# Reading the interface of a minibinder for a MerR family regulator

The target is a MerR family DNA-binding transcriptional regulator from Pseudomonadota.

Target sequence: MITSLTIQQAAKACGLTVHTLRYYERIGLIGPVPRQANRHRLYHAEDMQWLEFLLKLRTTGLPIAQMLRYAELRRLGNSIESVSERKAMLAQHTRTLEATLINMQQTIAILHGKLAMYTEMERQLNATTATREEYSDDRTAEHPTPPHPPTRR

Starting minibinder, 92 residues: MSEDDKEELIDRVMDAGLAFVLAREASDGPMSPASNIAEMRFRETMAETLGELRDEGVEALQELVDAVKSAVKESGNPNLQRVAEDALAPFQ

Computed backbone of the complex, before any changes:
């Protein structure tokens, strides 16, 4: 079932403002979006799918110049030149994202190592504090006392 | 001021912002002359448009400020956000 949306409904569905959608149409990122006799824009399912795809490209960092070129090529139709250039743009963007993912995974691995180190330091410091309290005179049950610093042995 | 007039002012600012982003993307870094010129022009367009609206009325100014804040936030572009926030500061 195909549902059409007003520009207000489309903006809400995408988390954008009406001003942004009008601007996207004006600069050629979307559209042209058909209008009813009352001049209101109607966004069909295909327009919403295109918007969702555009937003994924934007949020993952595709440059706006390339988004504009991709939209232009899409409007030109499915010649081999258009399809090949669109494929090349997406292939390059995918390679960039894959490289970023690898770098992030490597950083996360380093951070996990640091966290494991600090977890072991906490365990050792707590065990040292507990051992020290176990062998000392038991005076902590009588009064509130200042924290016993884990100093010297 | 009509709704069409308000939209034209918003579009003028957004066109300058787009030009700034495109110039930045085309350069090797933020220090390029083209990127610096486009940033300066965006700041000037913001100041001129906001200043004109401030002289004409607070209600119209606040509508433009809110529209620019929303559009800049939706862009997700940190350079545009920083520059726009600097330009908006005198009018908030």

The target's site includes the helical residues His19, Thr20, Arg22, Tyr23, Tyr24, Arg26, Ile27, Arg58, Ile64 and Ala65, and the loop residues Leu16, Thr17 and Pro63. All structures and binding outcomes here are computed predictions, not measurements. Each candidate makes one replacement in the template, the best design so far.

## Arginine in place of Ile37

The binder's Ile37, on helix 2, has no steady target contact. What verdict would you give arginine here?

Favourable; predicted binding goes up, and Arg37 enters the template. It makes no steady contact either, so the contacts do not explain the gain.

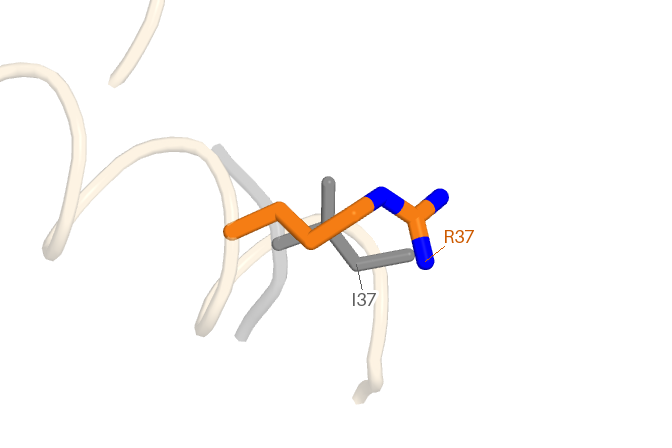
Arginine in place of Ile37, old side chain gray and new orange, with no target residue (blue in close-ups) near enough to draw. Dashes in these pictures mark polar contacts in a single prediction; the description keeps to bonds found in a majority of the models.

## Leucine in place of Asp15

Asp15, on binder helix 1, hydrogen-bonds to the target's Tyr23 and forms a salt bridge with its Arg26. True or false: a leucine candidate binds about as well as the template?

False; it is predicted to bind far worse. No reliable binding arrangement emerges, probably because leucine cannot supply those polar side-chain interactions.

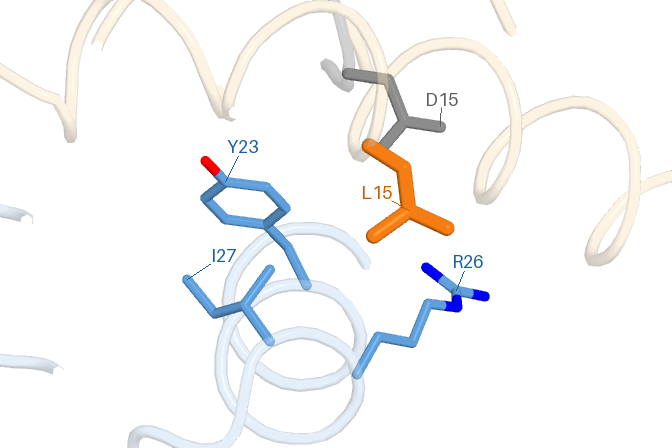
Leucine in place of Asp15, with target Tyr23, Arg26 and Ile27.

## Arginine in place of Glu7

Glu7, on binder helix 1, lies against target Arg22 in a salt bridge. Could arginine here give the target a stronger partner?

No, a far weaker one is predicted. The binder cannot be placed with confidence, plausibly because two positive side chains now face each other.

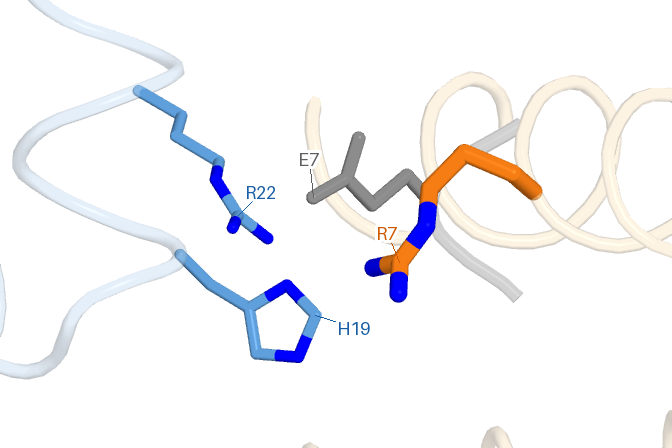
Arginine in place of Glu7, with target His19 and Arg22.

## Asparagine in place of Asp15

The binder's Asp15 still engages target Tyr23 and Arg26. Before asparagine goes on the order sheet, does it hurt binding?

Yes, predicted binding suffers greatly, and no convincing complex forms. Asparagine keeps the size and can hydrogen-bond, but like leucine it is neutral, suggesting that the charge facing Arg26 matters.

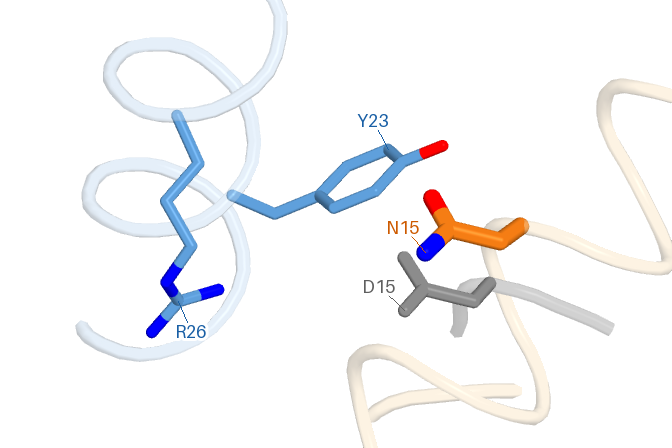
Asparagine in place of Asp15, with target Tyr23 and Arg26.

## Phenylalanine in place of Glu7

The binder's Glu7 pairs with target Arg22. Would a phenylalanine candidate bind any differently from the template?

Yes, more strongly in the model, and Phe7 is kept. Its ring rests against target His19 and Arg22. Binder Asp11 trades a salt bridge with Arg22 for a hydrogen bond to His19, and binder Glu74 gains contacts with target Thr17. Broad aromatic packing seems to outweigh the old charge pair.

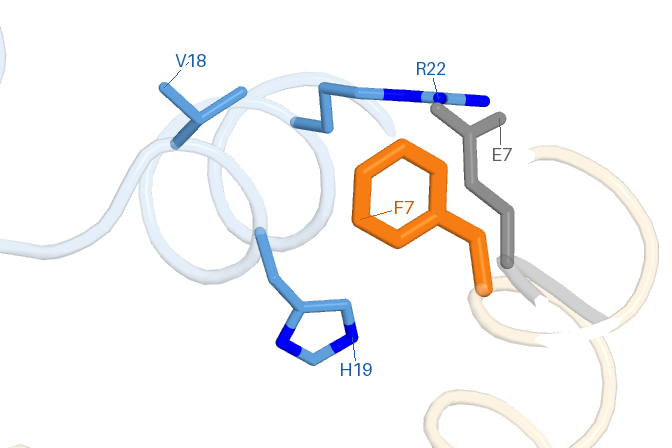
Phenylalanine in place of Glu7, with target Val18, His19 and Arg22.

## Valine in place of Ala71

Ala71, on binder helix 3, only grazes target His19. Does valine improve complementarity?

Yes, predicted binding improves, and Val71 is carried forward. It nestles against target His19 and Tyr23, probably filling spare room. Binder Ala67 now meets His19 as binder Phe7 and Asp11 release it. Asp11 regains target Arg22, and binder Ser70 hydrogen-bonds to target Thr17.

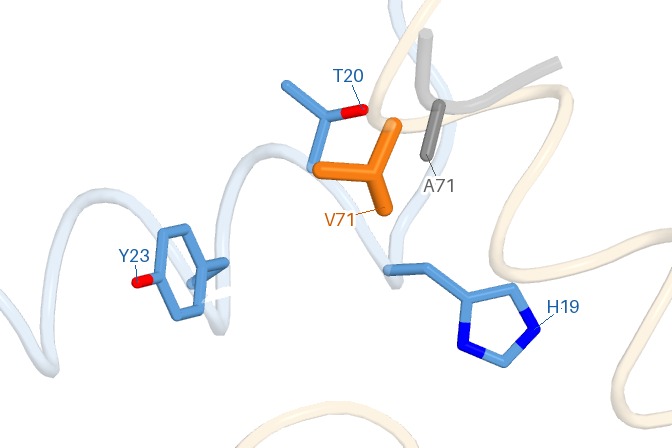
Valine in place of Ala71, with target His19, Thr20 and Tyr23.

## Isoleucine in place of Glu25

Glu25, on binder helix 1, touches the target's Pro63 and Ile64 and hydrogen-bonds to its backbone at Ile64 and Ala65. How would you judge isoleucine here?

Unfavourable; predicted binding drops sharply, leaving the binder's placement uncertain. A carboxylate suits exposed backbone amides at the start of a helix, and losing that pairing is the likely cause.

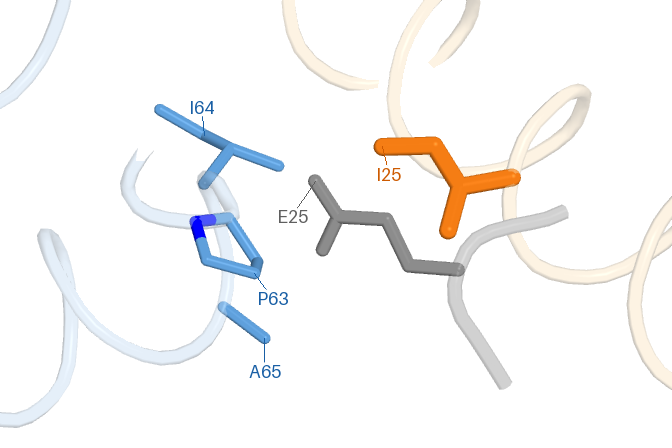
Isoleucine in place of Glu25, laid onto the earlier design's pose, with target Pro63, Ile64 and Ala65.

## Glutamate in place of Ser70

Ser70, on binder helix 3, touches and hydrogen-bonds to target Thr17. True or false: glutamate leaves binding about equal?

False; the candidate is predicted to bind far worse. Glu70 touches Thr17 without the hydrogen bond. Binder Asp11 loses its bridge to target Arg22, and binder Asp15 its hydrogen bonds to target Tyr23. The longer, charged side chain may disturb the fit.

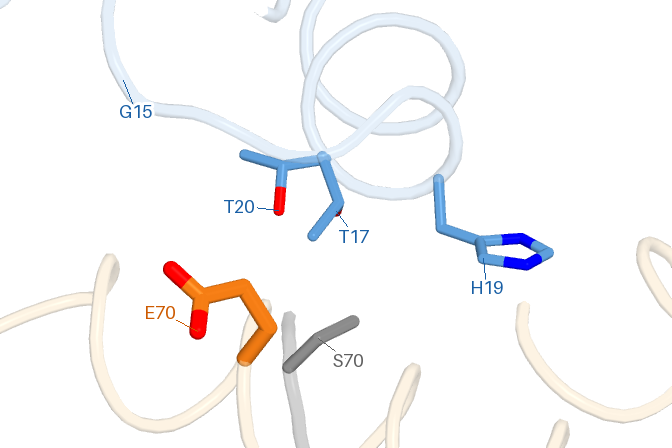
Glutamate in place of Ser70, with target Gly15, Thr17, His19 and Thr20.

## Aspartate in place of Phe7

The binder's Phe7 now leans on target Arg22. Can you tell whether aspartate makes a stronger partner?

It makes a far weaker one in the model. Asp7 bridges to Arg22 and hydrogen-bonds to target His19, but binder Asp11 loses its bridges to target Arg22 and Arg26, and binder Asp15 a hydrogen bond to target Tyr23. As with glutamate, an acid here appears to offer less than a ring.

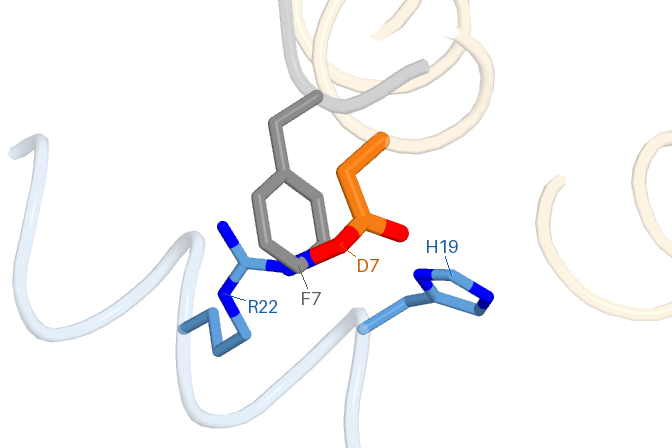
Aspartate in place of Phe7, with target His19 and Arg22.

## Valine in place of Leu64

Leu64, on binder helix 3, makes no lasting target contact. Before valine is ordered, should you expect it to hurt binding?

No, it is actually predicted to help, and Val64 joins the template. It also lacks steady target contact, so the interface offers no explanation.

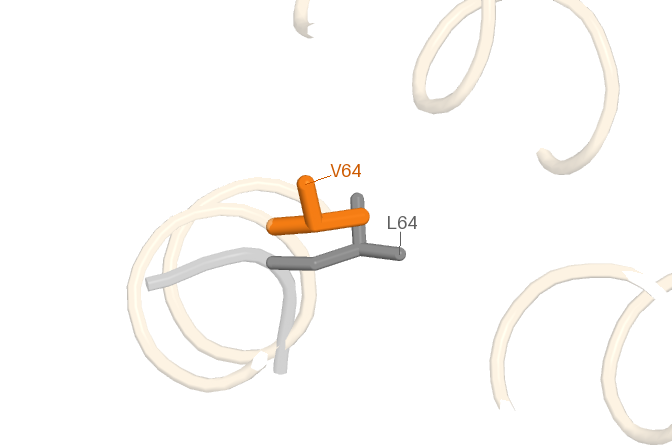
Valine in place of Leu64, with no target residue near enough to draw.

## Methionine in place of Glu74

Glu74, on binder helix 3, touches target Leu16 and hydrogen-bonds to target Thr17 and Thr20, while its backbone bonds to target Arg58. Would methionine make the design bind any differently?

Yes, far more weakly by prediction. The binder shifts, and Met74 settles against target Tyr24 and Ile64. Nonpolar packing apparently cannot make up for the lost hydrogen bonds.

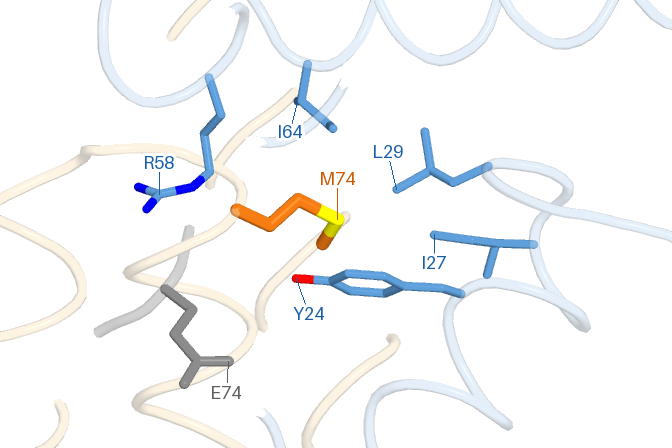
Methionine in place of Glu74, the old binder laid onto the new pose, with target Tyr24, Ile27, Leu29, Arg58 and Ile64.

## Glutamine in place of Ser75

Ser75, on binder helix 3, just brushes target Arg58. Does glutamine improve the fit?

No, predicted binding is about unchanged, and Ser75 stays. Gln75 hydrogen-bonds to target Tyr24 and, through its backbone, Arg58, but binder Asp15 loses its hydrogen bonds to target Tyr23. Gains and losses may cancel.

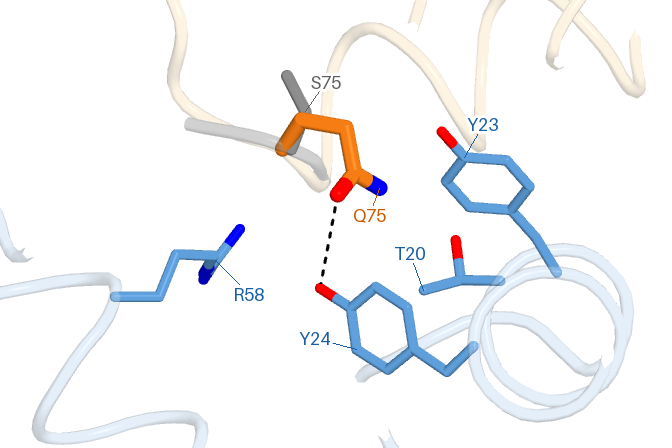
Glutamine in place of Ser75, with target Thr20, Tyr23, Tyr24 and Arg58.

## Glycine in place of Ser70

The binder's Ser70 hydrogen-bonds to target Thr17. What verdict would you give glycine?

Neutral; predicted binding is essentially flat, and the template stands. Gly70 only skims target Thr20. Taken with the glutamate result, this suggests that small size matters more than serine's hydrogen bond.

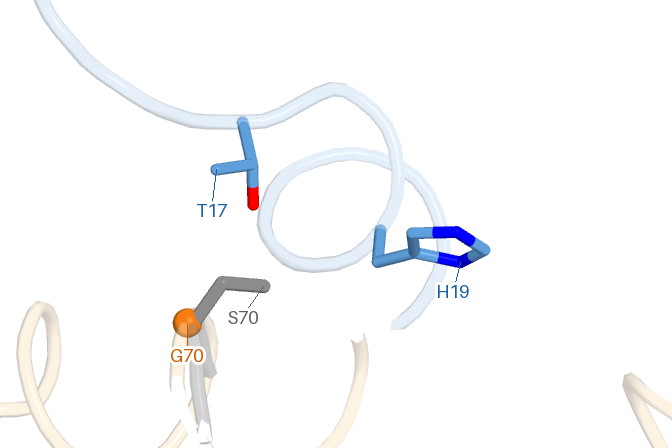
Glycine in place of Ser70, with target Thr17 and His19.

## Glutamate in place of Asp11

Asp11, on binder helix 1, forms salt bridges with target Arg22 and Arg26. True or false: the glutamate candidate and the template bind about equally?

True, according to the prediction, so Asp11 remains. Glu11 keeps the Arg26 bridge while binder Asp4 takes over Arg22, which probably preserves the charge pairing.

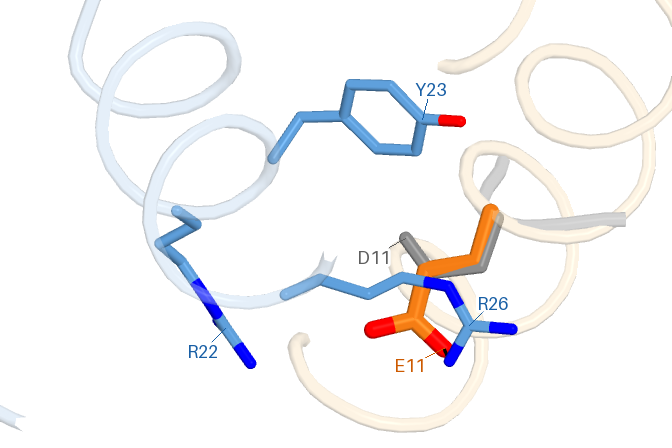
Glutamate in place of Asp11, with target Arg22, Tyr23 and Arg26.

## Phenylalanine in place of Glu74

The binder's Glu74 hydrogen-bonds to target Thr17, Thr20 and, by its backbone, Arg58. Does phenylalanine give the target a stronger partner?

No, a far weaker one is computed. Phe74 lies against Arg58 with none of those bonds. As with methionine, the missing carboxylate is the likely reason.

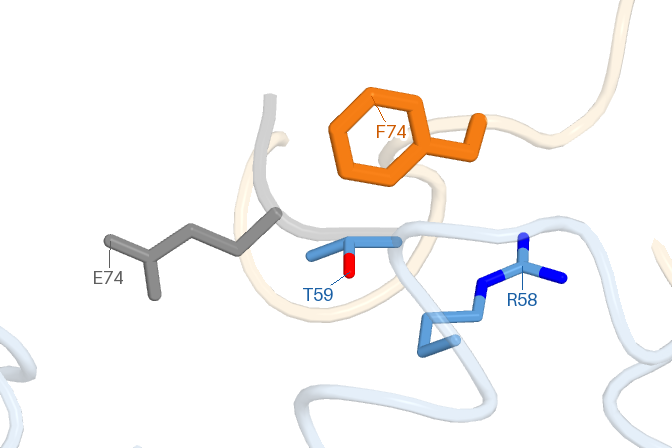
Phenylalanine in place of Glu74, the old binder laid onto the new pose, with target Arg58 and Thr59.

## The resulting design

The best design carries Arg37, Phe7, Val71 and Val64. It is predicted to bind far better than the start, with a confidently modelled interface.

Final sequence: MSEDDKFELIDRVMDAGLAFVLAREASDGPMSPASNRAEMRFRETMAETLGELRDEGVEALQEVVDAVKSVVKESGNPNLQRVAEDALAPFQ

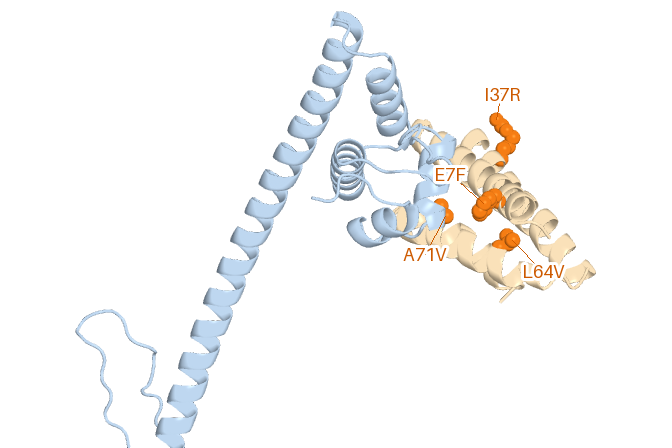
The final complex, target pale blue and binder pale orange, with side chains that differ from the start as orange spheres.

## What this target wants

The predictions favor three acidic anchors on the binder: Asp15 facing target Tyr23 and Arg26, Glu25 at the target backbone of Ile64 and Ala65, and Glu74 beside target Thr17 and Thr20. Either acid serves at binder position 11.

They also favor an aromatic ring at binder position 7, valine over alanine at 71, and a small residue at 70. Binder Met14, Leu18, Val21 and Leu22, never varied, provide nonpolar cover for target Tyr23, Ile27, Ile64 and Ala65. Binder Arg37 and Val64 are favored for reasons the contacts do not reveal.

The predictions argue against uncharged replacements for the anchors, arginine or aspartate at position 7, and glutamate at 70. A new hydrogen bond or salt bridge may bring no predicted gain when established ones are lost.